Engineer: How does a nanobody grip a site where aromatic and aliphatic side chains lie among loops with polar groups to satisfy? The target is a GPS domain-containing protein from Marasmiineae.

Target sequence: MDSQSDIASDELVRSDSPVSSLLPDYNTSEDSRPPHYSRHNRPTIPISYSFTNWGNNFMLLLPPSNAPALEPSYKISVSLGLNPFLPISFITRVEMVLTEDETENVFVGEFEISLNQTRGVLTMIGAPTRLSNVLSNVDASRGHWLWAHANVQLRWDCRTRLEDGSPMCVCYGLDRLSIQLATFVPPPVLASPPLPAAVFTVFPDGHEFFEHILMSMLVVQRKMTMLL

Starting nanobody: QVQLVESGGGLAKPGGSLRLSCVATGTLGLILFMGWYRQAPGKDRELVAEIMIFGETKYADSVKGRFTISRDDAKNAVYLQMSDLKSEDTAVYYCNIRSESPSSNPFGLDAYWGQGTRVTVSS

In silico complex, binder last:
Amino acid sequence: MDSQSDIASDELVRSDSPVSSLLPDYNTSEDSRPPHYSRHNRPTIPISYSFTNWGNNFMLLLPPSNAPALEPSYKISVSLGLNPFLPISFITRVEMVLTEDETENVFVGEFEISLNQTRGVLTMIGAPTRLSNVLSNVDASRGHWLWAHANVQLRWDCRTRLEDGSPMCVCYGLDRLSIQLATFVPPPVLASPPLPAAVFTVFPDGHEFFEHILMSMLVVQRKMTMLL
Amino acid sequence: QVQLVESGGGLAKPGGSLRLSCVATGTLGLILFMGWYRQAPGKDRELVAEIMIFGETKYADSVKGRFTISRDDAKNAVYLQMSDLKSEDTAVYYCNIRSESPSSNPFGLDAYWGQGTRVTVSS
Repeated sequence: MDSQSDIASDELVRSDSPVSSLLPDYNTSEDSRPPHYSRHNRPTIPISYSFTNWGNNFMLLLPPSNAPALEPSYKISVSLGLNPFLPISFITRVEMVLTEDETENVFVGEFEISLNQTRGVLTMIGAPTRLSNVLSNVDASRGHWLWAHANVQLRWDCRTRLEDGSPMCVCYGLDRLSIQLATFVPPPVLASPPLPAAVFTVFPDGHEFFEHILMSMLVVQRKMTMLL
Repeated sequence: QVQLVESGGGLAKPGGSLRLSCVATGTLGLILFMGWYRQAPGKDRELVAEIMIFGETKYADSVKGRFTISRDDAKNAVYLQMSDLKSEDTAVYYCNIRSESPSSNPFGLDAYWGQGTRVTVSS
């Protein structure tokens, strides 16, 4: 356990208009965040998303070409935090891509986790907060996580391993029914390039929480790959 | 293409010393972690020691005080000085590096492994 700030203790406004006549408001608000699908037109079958090859410090999360409705892409970028007074950290930024030229990207969230995991910060819906206030462990396994942010509660269970060593991560709602919301299969931990493609699948009930599922999945993966 | 070349393994008597070396060649970005893992017959591979880019180290409890890891960034090399060897140290030792580039992607760091060097400690 090497991230003291993430373990400490206890512990939610953009335009999505198709017309560019209004300037995007890059201030985030808990109440202004649209879901990926609306509740009344969400898919009734699981949707599997793909990632572009990692390059130029980013990748895109793409909807499948045969998705039931037109969906945005998401840009996921990673940079190093090189502030000389802080531990080296990874900074992951997620933006919704509204146009192919990326001139109208909408901020979804950003998180920073230090290499030694003593520092973790999340910016998503409101002011920056400590990751330890948002993400906690369910148990001592280091593969079973709780996420609570802006009135959204999720549970990631990454304890099952596939034949190739990849975790099989499943995201559940925290209600009594423990409804499956998504699955994620990253490349095997400590694998050498070339890496197999990651697989991200969102179930019908997960679309309401799409951005929370995406952000929490990325946070969990960063923490799990740095706990080796 | 990245390649890791390990050396320095072999036979030792209990209480003896060995020094493992690993040199990385090829196109690499910033090497954030360098380290040594080991795998004894019938056991899972385990971390022995690792050293981060600015010198922070981590050791398995079983080797603390006996093993010392160091790195030489000019040579892209990592070393494991093993002292006071015990029979339980018998294993294949693997060099590992994890680098930032070309793919510090959101799912992890690129990892590279050596082929392994055998260390045998016999009474």

Analyst: The structures and the effect of each swap are inferred by computation, not measured. Numbering runs sequentially along each chain, without an antibody scheme. At the start, binder P106 and F107 in CDR3 sit in a hydrophobic patch that includes target F51, W54, M59 and F184. CDR1 and CDR2 cover target I88, F90, L115 and N116.

Engineer: With that as the baseline, what does L32→I/R98→Y/L109→N do?

Analyst: Computed binding goes down sharply. Binder L32 in CDR1 and L109 in CDR3 normally share target F90, while binder R98 leans on target L190. The mutant has no reliable placement. A polar asparagine may suit F90 poorly, but the three swaps cannot be separated.

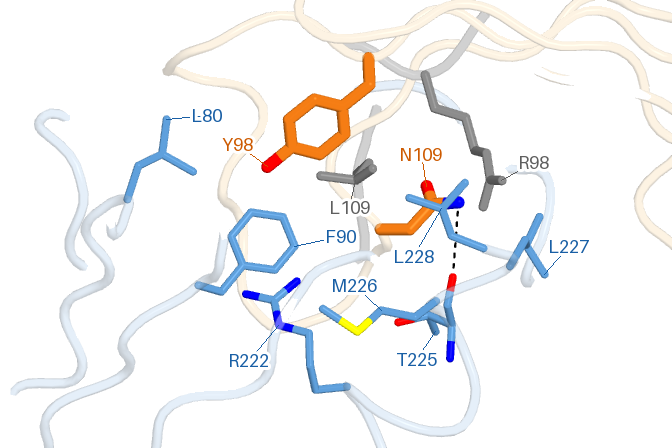
L109→N and R98→Y with target F90, T225 and L228, with old side chains gray, new ones orange and target residues blue. Here and below, any dashes link polar atoms that lie close in one sampled model; the text follows the consensus of the predictions, so the two can differ.

Engineer: And E56→Q/P106→L/A111→E?

Analyst: It is a far poorer predicted binder, with no dependable pose. In the baseline, binder E56 only grazes target N116, but P106 fits against target W54, M59, I76 and V78, and binder A111 against target L190. Losing proline's rigidity or putting a charge beside leucine could each hurt.

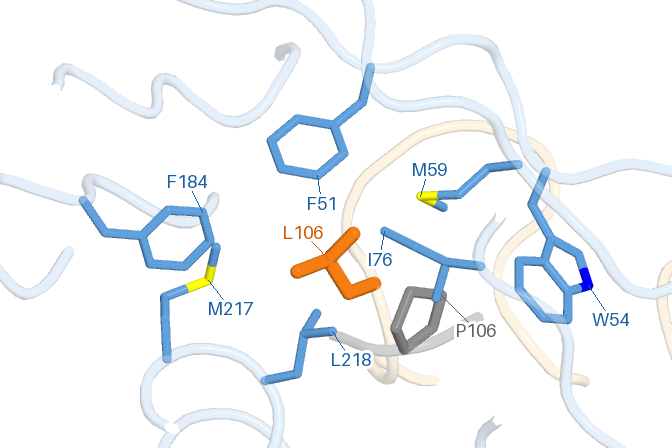
P106→L with target F51, W54, M59 and I76.

Engineer: What about R98→W/S103→K/F107→Y?

Analyst: Computed binding drops a long way. The swaps alter the binder residues that meet target L190, W54 and the patch around F184, respectively. Tyrosine's hydroxyl might be costly to bury there, though the pose is too uncertain to say.

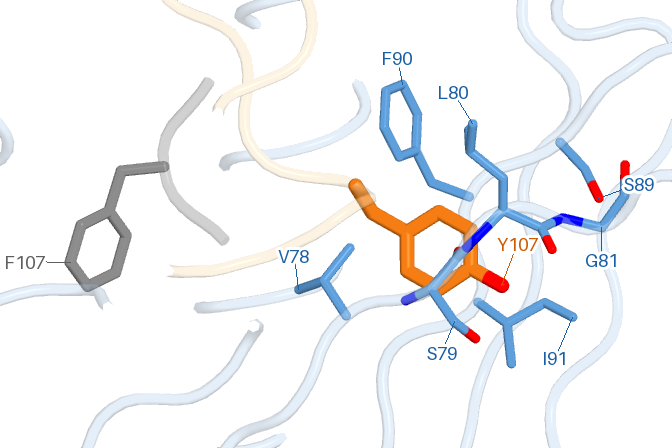
F107→Y with target V78, L80 and F90, the mutant laid onto the earlier pose.

Engineer: How does R98→D/N105→T/A111→D fare?

Analyst: This is a much poorer predicted binder, and its placement is unresolved. Binder R98 and A111 both rest on target L190 in the baseline, so two aspartates may be unwelcome there. Binder N105, which touches target W54, changes too.

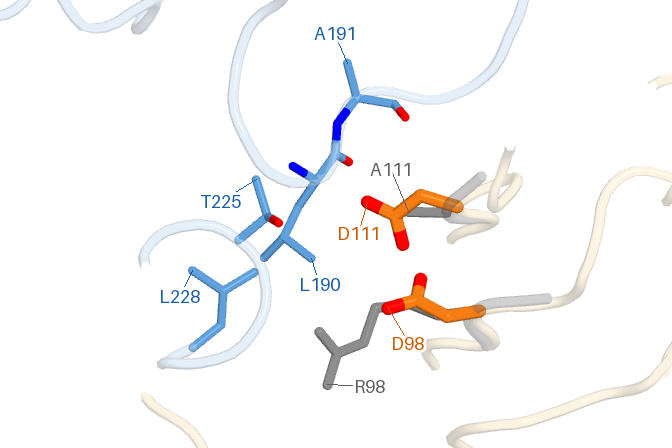
R98→D and A111→D with target L190, A191 and T225, the mutant laid onto the earlier pose.

Engineer: What happens with L30→G/N105→S/F107→L?

Analyst: Computed binding is about level, so the baseline stays. Binder L30 has only a faint contact with target L80 to lose. Serine at 105 preserves the packing on target W54 and the hydrogen bond from its own backbone to target R222. Leucine at 107 still meets target F51, M59 and F184, suggesting that a nonaromatic hydrophobe can serve.

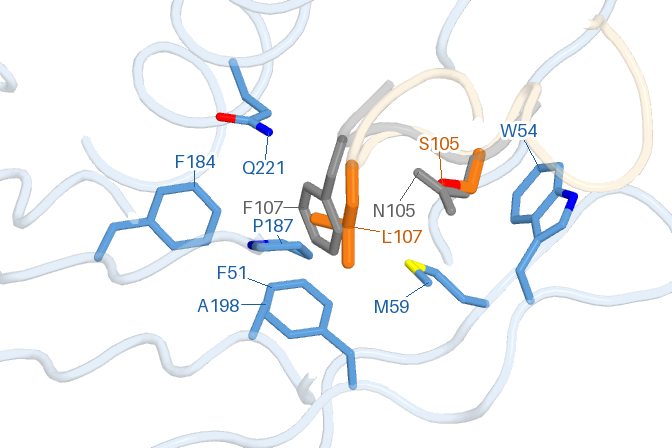
F107→L and N105→S with target F51, W54, M59 and F184.

Engineer: And F33→I/N105→V/G108→I?

Analyst: Computed binding goes down. Binder I33 keeps hold of target L115, and I108 gains target L195 and T225. However, binder V105 loses target W54 and R222, and binder P106 and F107 shed some packing. Branched side chains may distort this turn.

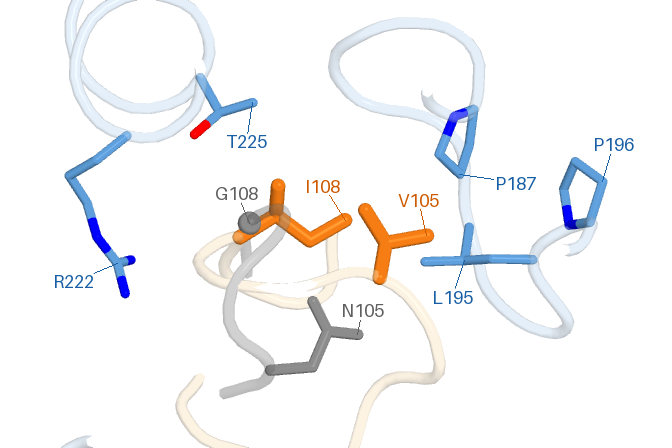
N105→V and G108→I with target L195, R222 and T225, the old binder laid onto the new pose.

Engineer: What does R98→N do alone?

Analyst: It makes a far poorer predicted binder, with no trustworthy pose. This isolates position 98 in CDR3, where arginine's long chain reaches target L190 and asparagine is shorter and uncharged. Losing arginine could also account for the earlier mutants that replace it, which weakens the case against their other swaps.

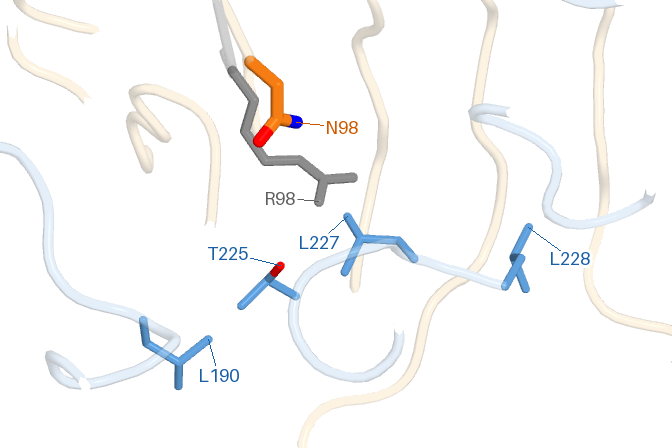
R98→N with target L190, T225, L227 and L228.

Engineer: How about N105→Y/F107→D/D110→K?

Analyst: Computed binding falls steeply, and no clear pose emerges. Aspartate at 107 would bury a charge among target F51, M59 and F184, a plausible cause. The added bulk at 105 and the charge reversal beside target P193 may contribute.

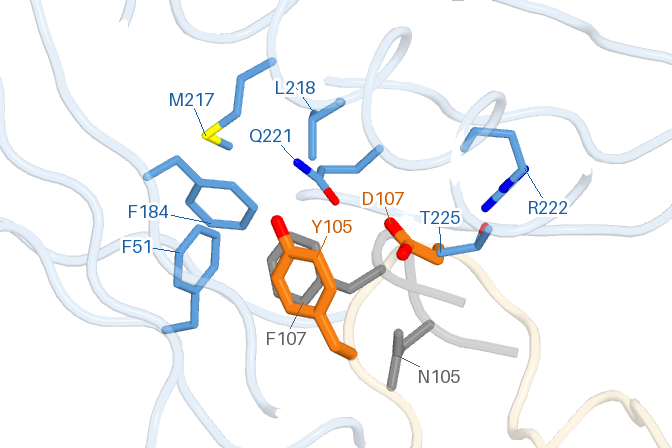
F107→D and N105→Y with target F51, F184, L218 and R222.

Engineer: And P102→R?

Analyst: Computed binding goes up, and this mutant becomes the baseline. Proline only brushes target W54, and arginine only brushes N53 and W54, so direct contacts do not explain the gain. The binder shifts: its S101 now lies against target W54 and its E56 hydrogen-bonds to target N116, while its N105 releases target R222. Replacing proline may let CDR3 settle differently.

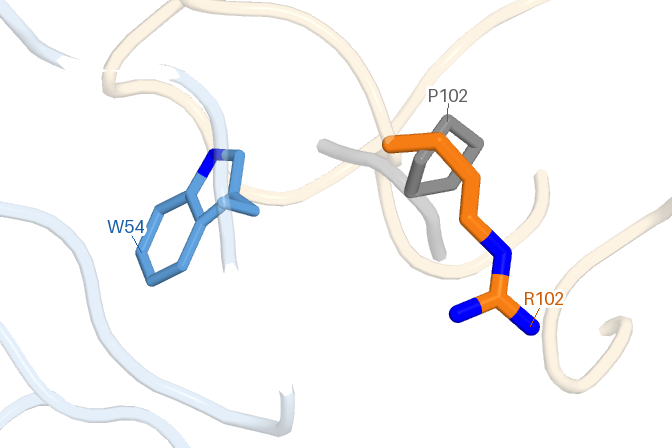
P102→R with target W54, the old binder laid onto the new pose.

Engineer: What comes of N96→I/R98→Y/S103→W?

Analyst: The result is a much poorer predicted binder. Binder I96 hardly reaches the target, and Y98 forfeits arginine's hydrogen bond to the backbone of target T225 and its packing on L228. Binder W103 finds target S79, L80 and F90 in a shifted pose, but the loop loses backbone hydrogen bonds to target N53 and W54. The new packing apparently cannot compensate.

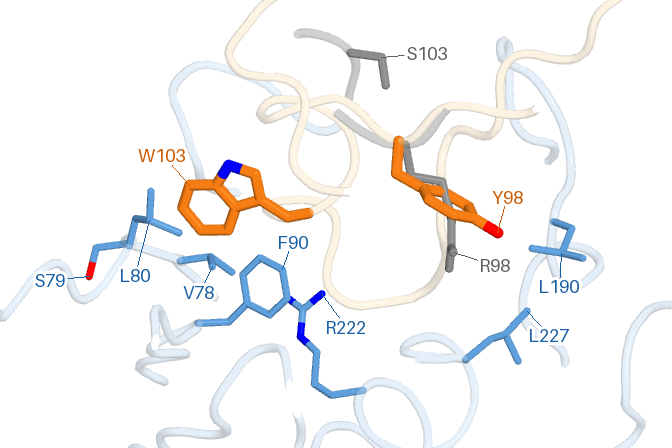
S103→W and R98→Y with target L80, F90 and L190, the old binder laid onto the new pose.

Engineer: What about K58→N/E100→F/S104→R?

Analyst: It is a better predicted binder, and all three swaps join the baseline. Binder E100 scarcely touches the target, whereas F100 settles onto target V78, L80 and F90, a nonpolar surface suited to a ring. Binder S104 bonds through its backbone to target N53. R104 instead lies along target T52, N53 and A197, hydrogen-bonds to the backbone of F51, and pairs backbone to backbone with A198. Binder position 58 has no steady contact either way, so the other two are likelier contributors, though neither is isolated.

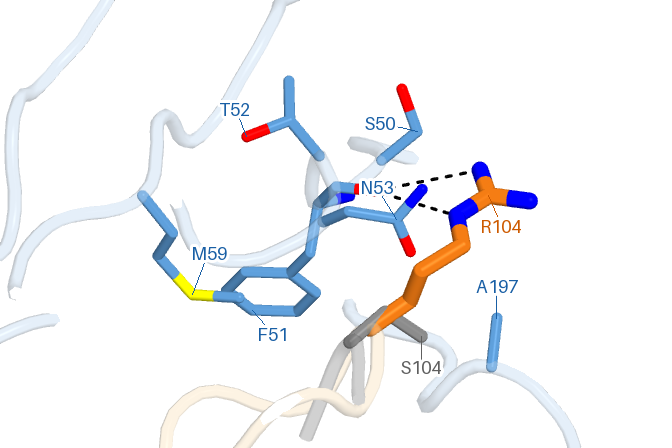
S104→R with target F51, T52, N53 and A197.

Engineer: How does S101→D fare?

Analyst: Computed binding goes down heavily. Binder S101 both touches and hydrogen-bonds to target W54, while aspartate holds no lasting contact. The pose moves, and binder S103 loses its bond to W54 as well. A small neutral hydroxyl seems to suit this spot better than a charge.

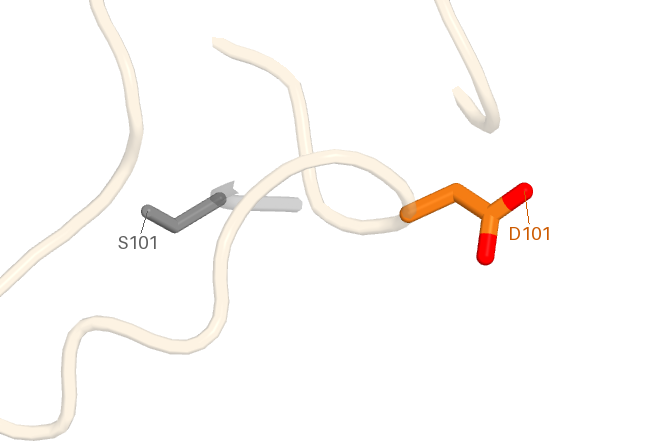
S101→D, the old binder laid onto the new pose, with no target residue close enough to draw.

Engineer: And E56→D/S103→E/R104→G?

Analyst: That gives a poorer predicted binder in a shifted pose. The shorter acid at 56 loses the hydrogen bond to target N116, and binder E103 loses the backbone bond to target W54. Glycine at 104 gives up arginine's contacts from target F51 to N53. Any of these could matter.

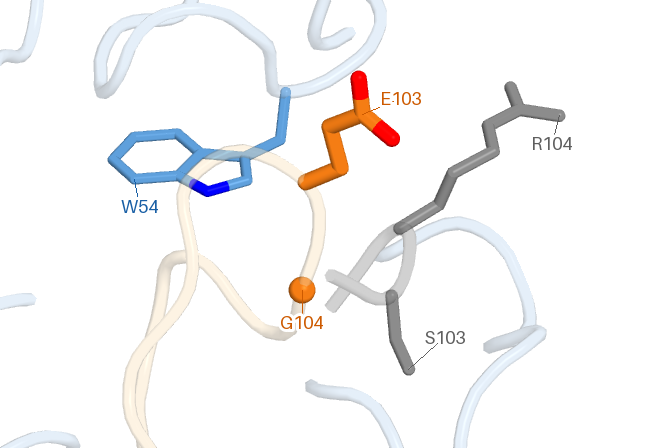
R104→G and S103→E with target W54, the old binder laid onto the new pose.

Engineer: What does R102→G do?

Analyst: Computed binding goes far down, although both residues only skim target W54. Binder S101 loses its hold on W54, and binder R104 its bond to the backbone of target F51. Since arginine outperforms both proline and glycine, this position may shape the loop, with proline too restrictive and glycine too flexible.

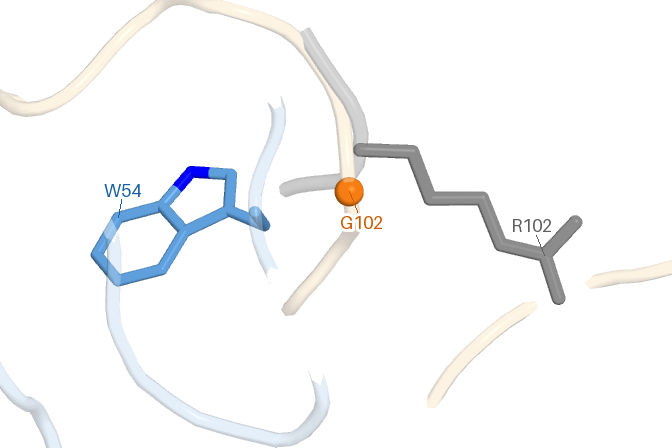
R102→G with target W54.

Engineer: How about S103→D/L109→F/Y112→D?

Analyst: It is a far poorer predicted binder. Binder F109 keeps leucine's contact with target F90 and adds L115, R222 and M226. But the pose changes, binder D112 lets go of target P193, and binder positions 101 and 103 lose their bonds to target W54. Those losses may outweigh the extra packing.

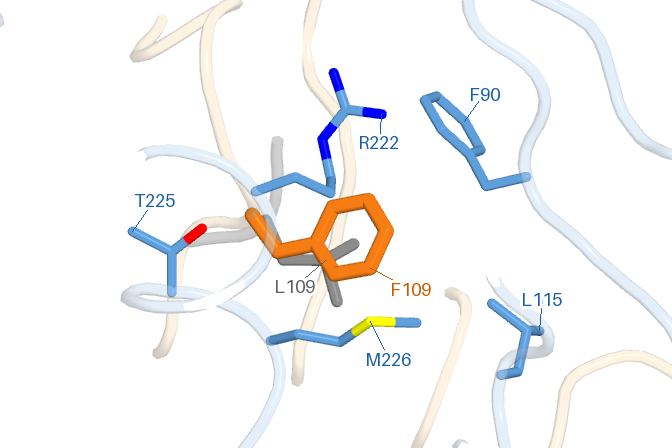
L109→F with target F90, L115, R222 and M226, the old binder laid onto the new pose.

Engineer: Which design comes out best overall?

Analyst: The one carrying K58→N/E100→F/P102→R/S104→R. It is a far better predicted binder than the start, with moderate confidence in its modelled interface.

Final sequence: QVQLVESGGGLAKPGGSLRLSCVATGTLGLILFMGWYRQAPGKDRELVAEIMIFGETNYADSVKGRFTISRDDAKNAVYLQMSDLKSEDTAVYYCNIRSFSRSRNPFGLDAYWGQGTRVTVSS

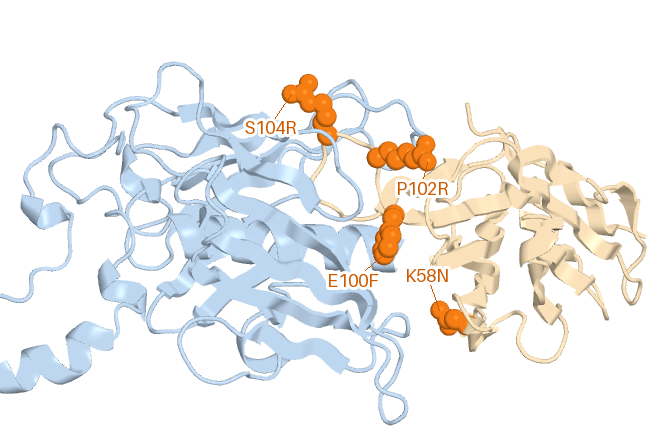
The final complex, with the target pale blue, the binder pale orange and side chains that differ from the start as orange spheres.

Engineer: What does this target want from a binder?

Analyst: The predictions favor a CDR3 that combines hydrophobic packing with hydrogen bonds along target F51 to W54. Binder F100 covers target V78, L80 and F90, while binder P106 and F107 occupy the patch around target F184. Leucine appears tolerable at 107, at least in the starting design. Binder R104 bridges two target segments, and binder E56 reaches target N116, though the evidence for all these comes from combined swaps.

Single swaps support arginine at 98, which ends up bonded to the backbone of target M226, a small neutral serine at 101, and arginine over proline or glycine at 102. The predictions disfavor replacing R98, putting aspartate at 101 and, less certainly, adding acids at 103, 107 or 111. They also disfavor extra bulk that comes at the cost of the loop's hold on target W54.